# A minibinder against N-(5'-phosphoribosyl)anthranilate isomerase

A cysteine, the only one in the site, sat on a β-strand near the N terminus of the target, N-(5'-phosphoribosyl)anthranilate isomerase from Pseudomonadota.

Target sequence, possibly a single domain of the enzyme: MRTRVKICGITRRQDADFAVKSGVDAIGLVFYEPSPRAVTMAQAAAITAQLPPFVSVVGLFVDATPEKVLQTLEQVPLSLLQFHGNESAEYCAQFNMPYIKAVRMQTATDLIQAANHFSGASALLLDSYQQGVPGEPDRPLTGP

Starting minibinder, 63 residues: REIPVIVPAGTPGVRPPPAWRPRLDRRRRRINRRWRRYIFPEEDEEEEAASPYGIRIYVEPPQ

Predicted starting complex, target first:
């Protein structure tokens, strides 16, 4: 089975078209205004208007109101939600849509606990080590 | 229960935890190389990698 690839942070239709031409499985659209890559619902609708049907469209939200998520679902043909904030399992489940939950965890024990807590999630997404102090190089931890 | 784990691989300056680093394959390598050249001209790579909500390349490794 092949590695599946999602490119997140798409803000323009030509970037989405290039990503699809490159063979990605999914694109991500960010509906979190503080992000430098945030898009409005109208921008997202324009980006997705002519995508091929076998490319997944993932909407990324950070602690959004349920109303914002529902409004986005009405205007943008999302196939998957990605919750990247401190959303509860109950919050994530309410939309009756497949979802991914981002977690800041680094051990197998942490992931087992998160999987039990977010039992309705289609996948967990590891937030990167690279969230360290700005201006200082990050280094991956080696072993055990 | 077993759940798929998605990791931020192939994004400049962003590395997944050692236990979840996927094996390179030709498809992922080709996509990553084309996209990095398209989106990340050399002067912008570090700034984009610093934001958790900037451009990210995520992979779901084979199970």
């Amino acid at each position: 089975m092949r590695t599946r690839v999602k490119i997140c942070g798409i803000t323009r239709r030509q970037d989405a078209d290039f990503a699809v031409k490159s063979g990605v499985d999914a694109i991500g659209l960010v509906f979190y205004e503080p992000s430098p890559r945030a898009v409005t619902m109208a921008q997202a609708a324009a980006i997705t208007a002519q995508l091929p049907p076998f490319v997944s469209v993932v909407g990324l939200f950070v602690d959004a109101t349920p109303e914002k998520v529902l409004q986005t679902l009405e205007q943008v043909p999302l196939s998957l939600l990605q919750f990247h904030g401190n959303e509860s399992a109950e919050y994530c489940a309410q939309f009756n849509m497949p979802y991914i939950k981002a977690v800041r965890m680094q051990t197998a024990t942490d992931l087992i606990q998160a999987a039990n807590h977010f039992s309705g999630a289609s996948a967990l997404l590891l937030d990167s080590y690279q969230q360290g102090v700005p201006g200082e190089p990050d280094r991956p931890l080696t072993g055990p | 229960r077993e759940i798929p784990v998605i990791v931020p691989a192939g994004t400049p300056g962003v590395r997944p935890p050692p236990a979840w680093r996927p094996r390179l394959d030709r498809r992922r390598r080709r996509i990553n190389r084309r996209w990095r050249r398209y989106i990340f001209p050399e002067e912008d790579e570090e700034e984009e990698a610093a934001s958790p909500y900037g451009i990210r390349i995520y992979v779901e490794p084979p199970q």

Every structure and binding outcome here was computed, and none was measured. Each trial was built on and compared with the parent, the best design up to that point. Residues belong to the binder unless marked as the target's.

## The first helix and the loops

When it came to R34Q, predicted binding stayed about where it was. The mutation removed a positive charge from the first helix, but neither the starting design nor the variant could be placed reliably on the target, so there were no contacts to compare.

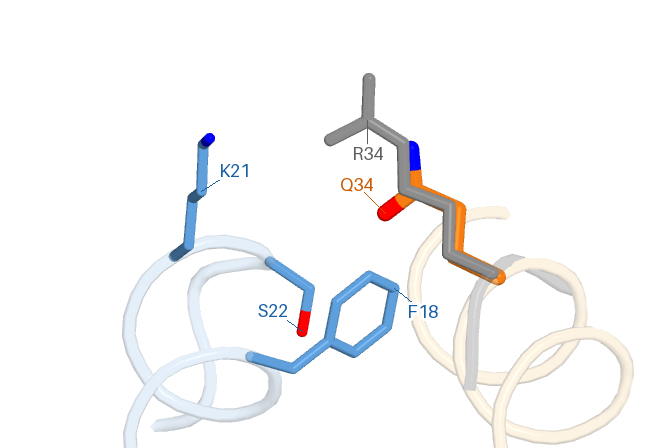
R34Q near target F18, K21 and S22, with the old side chain in gray, the new one in orange and target residues in blue. Dashes in these pictures mark polar contacts in a single prediction; a bond that most other predictions lack is treated as absent in the text.

Edited by P18G, the binder was expected to bind about as well as before. Glycine allows a loop much more freedom than proline, yet the binding mode remained undefined, and the mutation was set aside.

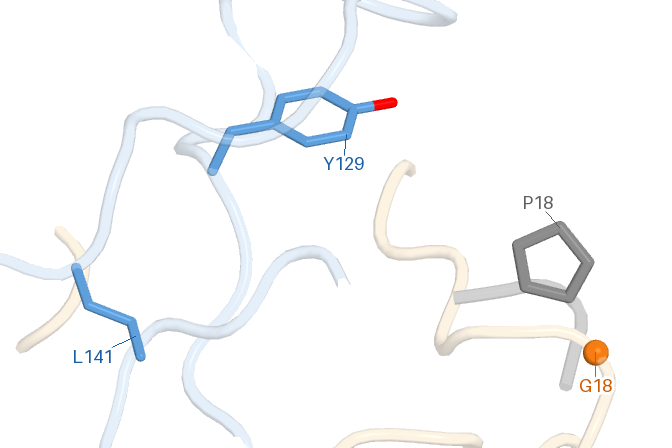
P18G, shown with target Y129 and L141.

When P62V was introduced, the modelled complex was hardly different in strength. With valine in the C-terminal loop the binder still had no settled position, and the starting design remained the parent.

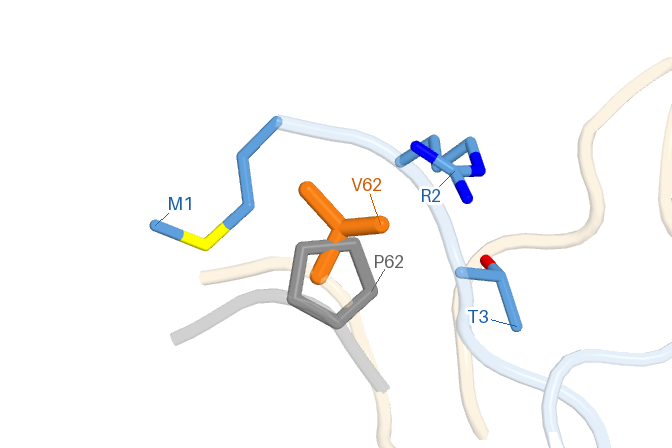
P62V beside target M1, R2 and T3.

Once W20F+W35L+I55L was made, the predicted interaction was greatly strengthened, and this variant became the parent. The binder now took up a defined position. F20, in a loop, lay against target T107, L111 and L126. L35, in the first helix, met target I7, A19 and V24, while L55, in another loop, rested on target I7, G9 and R37. These largely nonpolar patches may have suited something smaller than tryptophan, or leucine's branching better than isoleucine's, but no mutation was tested alone.

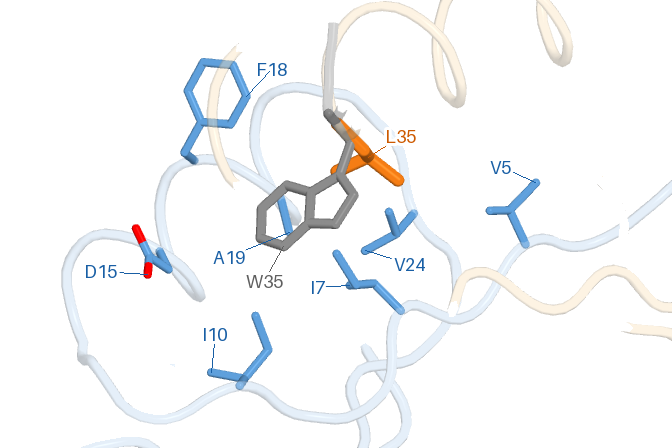
W35L among target V5, I7, F18, A19 and V24.

R28G seemed to diminish predicted affinity sharply and was dropped. From the first helix, R28 had lain along target R2, T3 and V5 and hydrogen-bonded to the backbone of target T3, despite the like charge of target R2 nearby. Glycine held no lasting contact, and the binder shifted: P17 and F20 left target L126 for target V5. The arginine probably served as an anchor, though glycine may also have destabilized the helix.

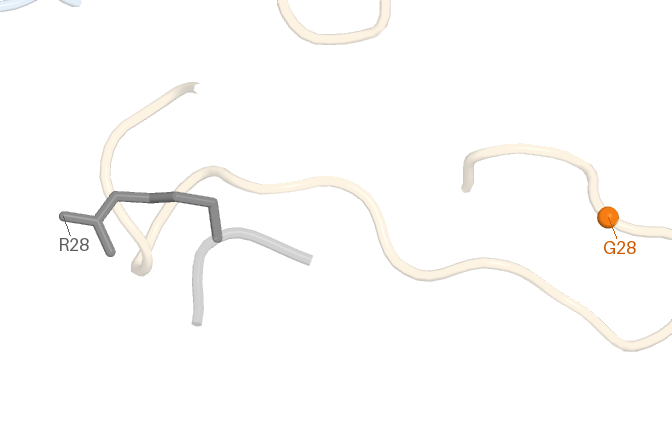
R28G, with the earlier binder laid onto the new pose and no target residue close enough to draw.

## The second strand and its neighbors

As for N32D+L55F+E60D, computed binding got far worse, and the parent was kept. N32 had only grazed target V5, L55 had fitted against target I7, G9 and R37, and E60 had formed a backbone hydrogen bond and a salt bridge with target R4. The variant could no longer be placed with confidence. A new charge near valine, a bulkier ring or a shorter acid could each have contributed.

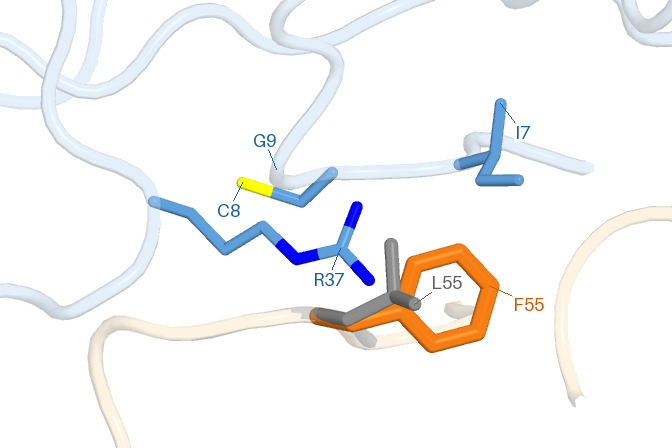
L55F beside target I7, C8, G9 and R37.

With L55Y, the binder was predicted to bind less strongly, so leucine stayed. Tyrosine kept target G9 and R37, exchanged target I7 for I10, and hydrogen-bonded to target D15 and R37. Nearby, Y38 gained a hydrogen bond to target D15, while R34 and I39 came off target F18. The added polar bonds apparently did not repay the disturbed nonpolar packing.

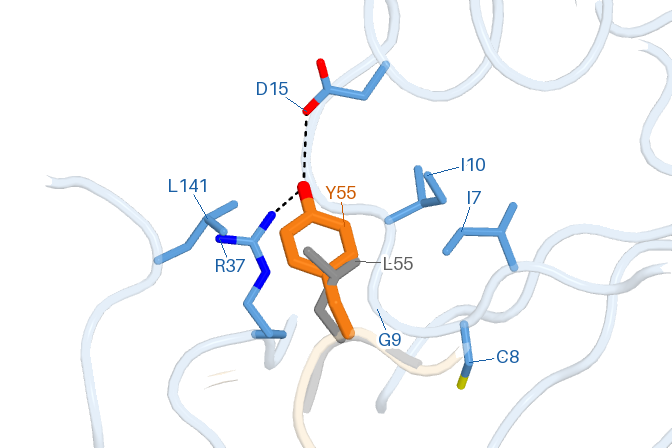
L55Y among target I7, G9, I10, D15 and R37.

When R56T was introduced, the modelled complex was much weaker, and the mutation was rejected. R56, in the second strand, had paired its backbone with that of target C8, whereas the variant had no dependable binding mode. Threonine can make the same backbone bond, so that contact alone did not explain the loss.

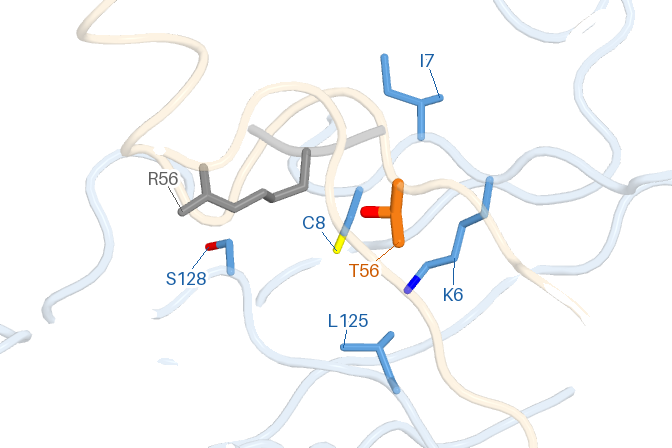
R56T laid onto the earlier design's pose, with target K6, I7, C8, L125 and S128.

Once I31L+E60W+P62Y was made, the computed interaction was undermined, and the parent stood. I31 had touched target G23, and leucine added target V5, S22 and V24. W60 kept the backbone bond to target R4 but replaced the salt bridge with packing along target R4, V5 and K6. Y62 left target M1 and T3, reached target R4 and made a backbone bond to target R2. Elsewhere, Y38 engaged target D15, but R34, L35 and I39 lost their hold on target S22, I7 and F18, respectively. The broader contact may have come at the expense of the helix's fit.

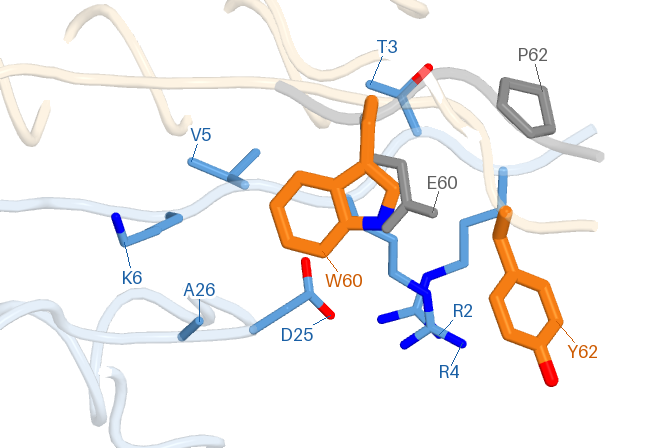
E60W+P62Y along target R2, T3, R4, V5 and K6.

## The face of the first helix

I39F seemed to enhance predicted affinity and was carried forward. Isoleucine had contacted target I7, D15 and F18, and phenylalanine exchanged the last of these for target I10. Y38 settled against target D15 with a hydrogen bond, while R34 released target F18 and S22, and L35 released target I7. The same Y38 contact had appeared in weaker variants, so the ring's fit against the target isoleucines was the likelier source of the gain.

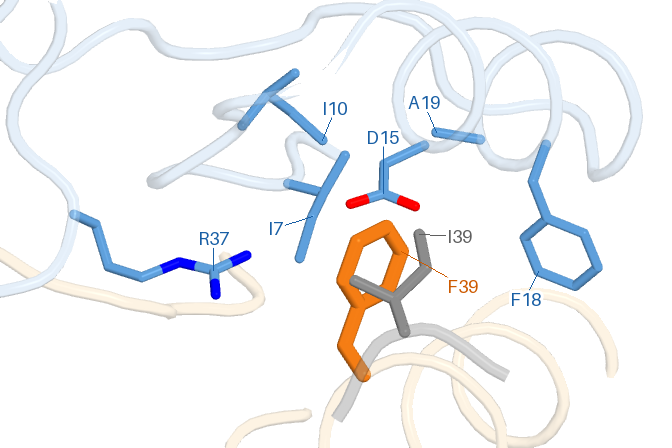
I39F among target I7, I10, D15 and F18.

In the case of I31R, modelled binding got worse, and isoleucine was retained. Arginine kept the contacts with target V5 and G23 and added target S22. R34 regained target F18, but L35 moved from target A19 to S22, and F20 lost target T107. A long, charged side chain may have nudged the helix out of its preferred seat.

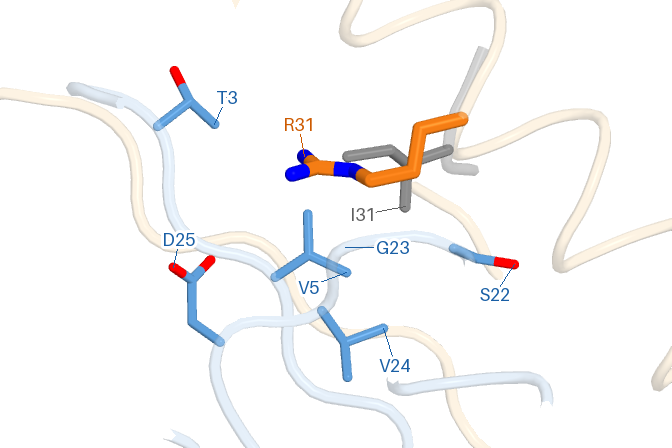
I31R near target V5, S22, G23 and V24.

Edited by I31T, the binder was expected to bind about as strongly, and the parent was unchanged. Threonine still met target V5 and G23 and added a hydrogen bond to the backbone of target S22, a residue to which R34 also bonded. Like isoleucine, threonine branches at the β-carbon, which suggested that compact shape mattered more here than strict hydrophobicity.

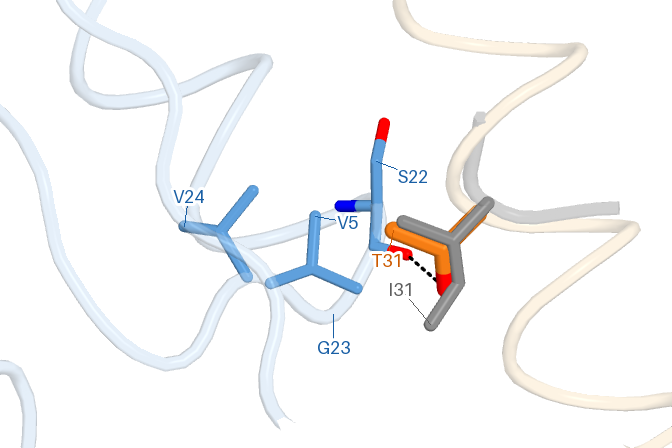
I31T beside target V5, S22, G23 and V24.

## The strands and adjoining loops

When F20M+R34W+Y58F was introduced, the predicted complex was far weaker, and the set was discarded. F20 had spanned target T107, L111 and L126, of which methionine reached only the last. W34 leaned on target S22, which arginine had merely brushed. F58 kept the backbone bond to target K6 and the packing with target C8 and L125, but lost tyrosine's packing against that lysine. R56 gained a salt bridge to target D127, and I31 lost target V5. Thinner packing at positions 20 and 58 was a plausible cause, though the effects could not be separated.

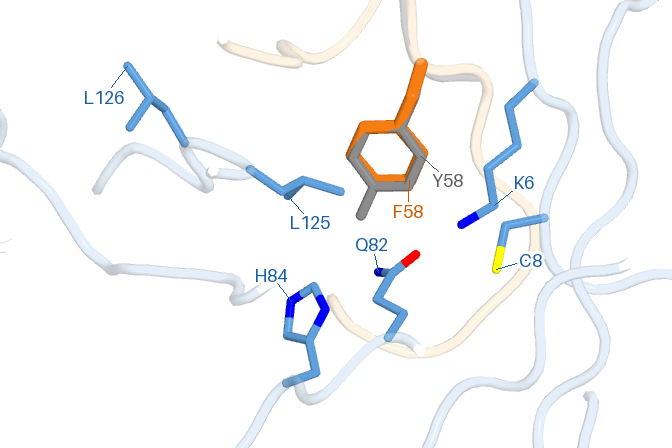
Y58F with target K6, C8, Q82, H84 and L125.

Once I6W+A50Y+E60Y was made, the modelled interaction was weakened, and none of the mutations was kept. In the first strand, W6 preserved the backbone bonds to target L124 and L126 and the contact with target L125, but left target I100 and A123 for target R4, V5 and K6. Y50 reached target P140, where alanine had had no stable partner, and Y60 lay against target R4 with its backbone bond intact. L35 and I57 picked up target I7, while Y58 lost target C8 and P62 lost target M1 and R2. The large rings may have displaced better-fitting contacts.

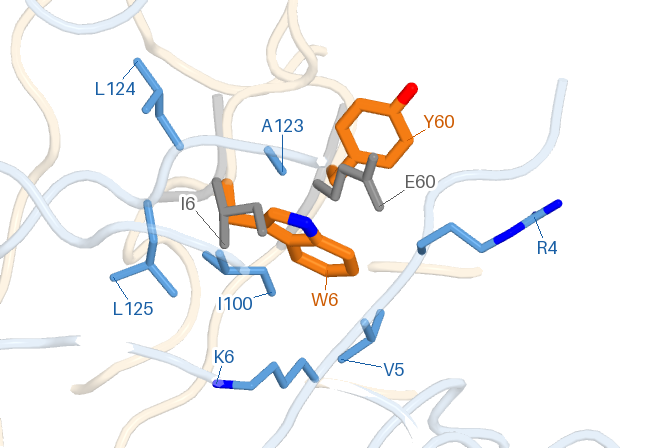
I6W+E60Y with target R4, K6, I100, A123 and L125.

G54D appeared to reduce computed affinity, so glycine remained. It had made only glancing contact with target C8, G9, S35 and R37, and aspartate was similarly loose against target C8, P36 and R37. P52 gained target H84 and D127, and R27 bonded to the backbone of target T3, but F20 lost target T107. The acid formed no salt bridge with target R37, and the loop perhaps needed glycine's backbone freedom.

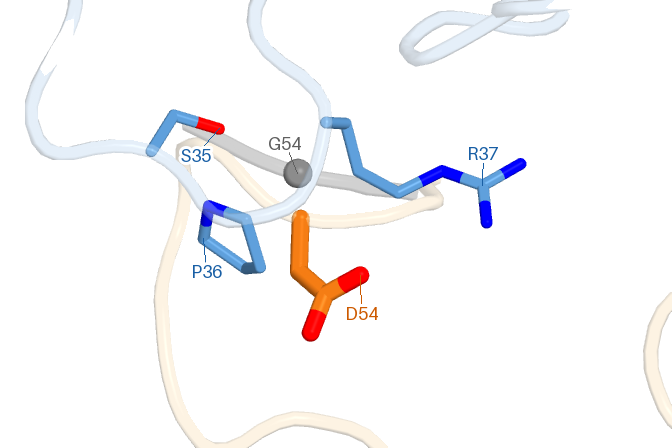
G54D beside target S35, P36 and R37.

## Around the target's N-terminal strand

When it came to N32V, predicted binding got better, and the variant became the parent. Both asparagine and valine only skimmed target V5, so the contacts did not account for the gain. A small nonpolar group may simply have been easier to accommodate there than an amide.

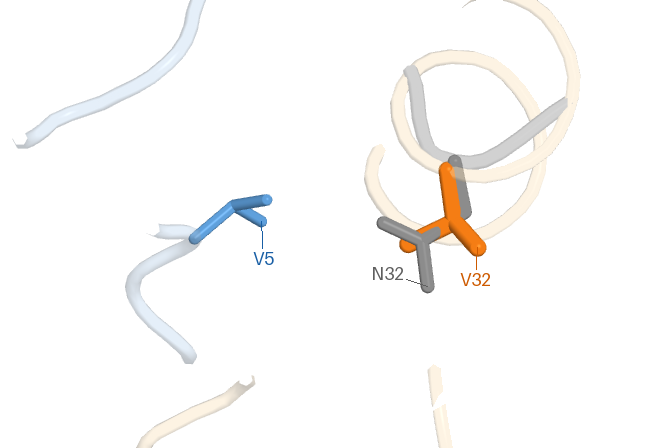
N32V next to target V5.

With L24F, the binder was expected to bind less strongly, and the mutation was not adopted. The loop leucine had rested on target T3, whereas phenylalanine found no consistent partner, and Y58 lost its packing against target K6. The rigid ring presumably could not sit where leucine had.

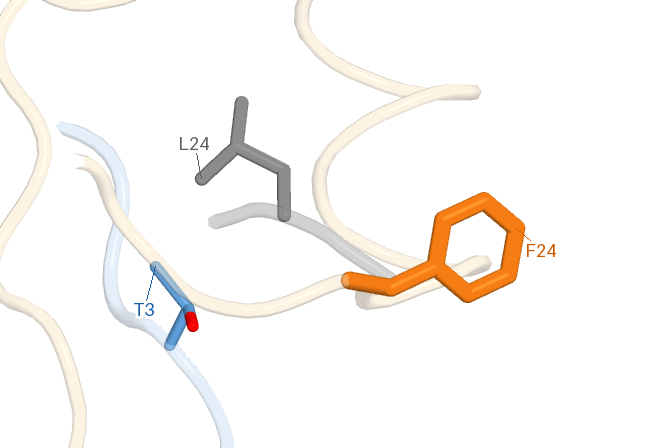
L24F near target T3.

When I57K was introduced, the computed complex was much weaker, and the parent was kept. I57, in the second strand, had lightly touched target V5, K6 and I7. Lysine made no persistent contact, and the binder moved. Although L55 regained target I7, I3 lost target S122, P17 lost target Q106 and F20 lost target T107. Isoleucine favors β-strands and may have supported the binder's own structure, which would explain so large an effect from so light a contact.

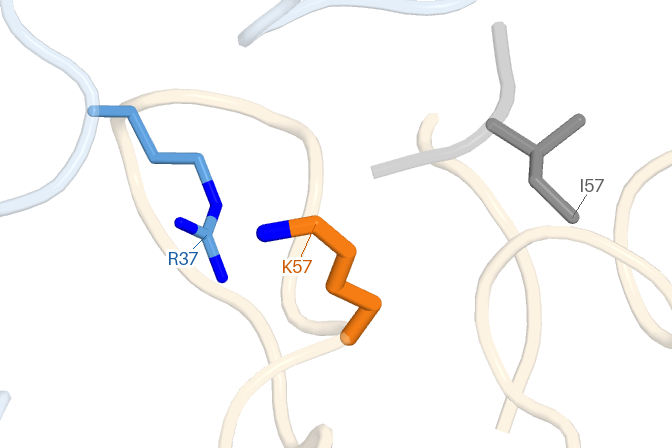
I57K with target R37, the earlier binder laid onto the new pose.

## The whole interface

The best design of the series carried W20F+N32V+W35L+I39F+I55L. It had a confidently modelled interface and was predicted to bind far better than the start.

Final sequence: REIPVIVPAGTPGVRPPPAFRPRLDRRRRRIVRRLRRYFFPEEDEEEEAASPYGLRIYVEPPQ

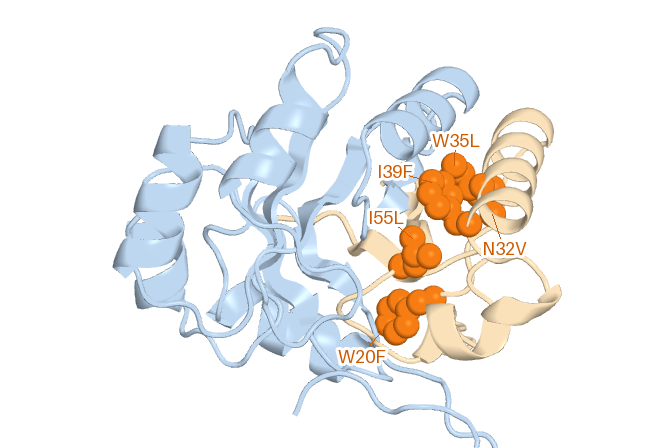
The whole final complex, with the target in pale blue, the binder in pale orange and side chains that differ from the start as orange spheres.

The predictions favored a binder that paired its backbone with the target's strands. P4 and I6 bonded to target L124 and L126, with nonpolar I3, V5 and V7 packed alongside. R56, Y58 and E60 paired with target C8, K6 and R4, respectively. Polar side chains complemented this pairing in the final model: R56 and Y58 engaged target D127, E48 formed a salt bridge with target R37, and Y38 hydrogen-bonded to target D15.

Around that framework, the models preferred nonpolar side chains sized to each patch. These were phenylalanine at 39 against target I7 and I10, valine at 32, and, as a group, phenylalanine at 20 with leucines at 35 and 55. Position 31 accepted either isoleucine or threonine. The predictions also favored keeping leucine at 24, arginine at 28 and 56, glycine at 54 and isoleucine at 57.

They disfavored aromatic rings at 24 and 55, charges at 31, 54 and 57, and the combinations that loaded large aromatics onto the strands. Added contacts often came with losses elsewhere, and the preferred designs were those that kept the strands, the first helix and the F20 loop seated together.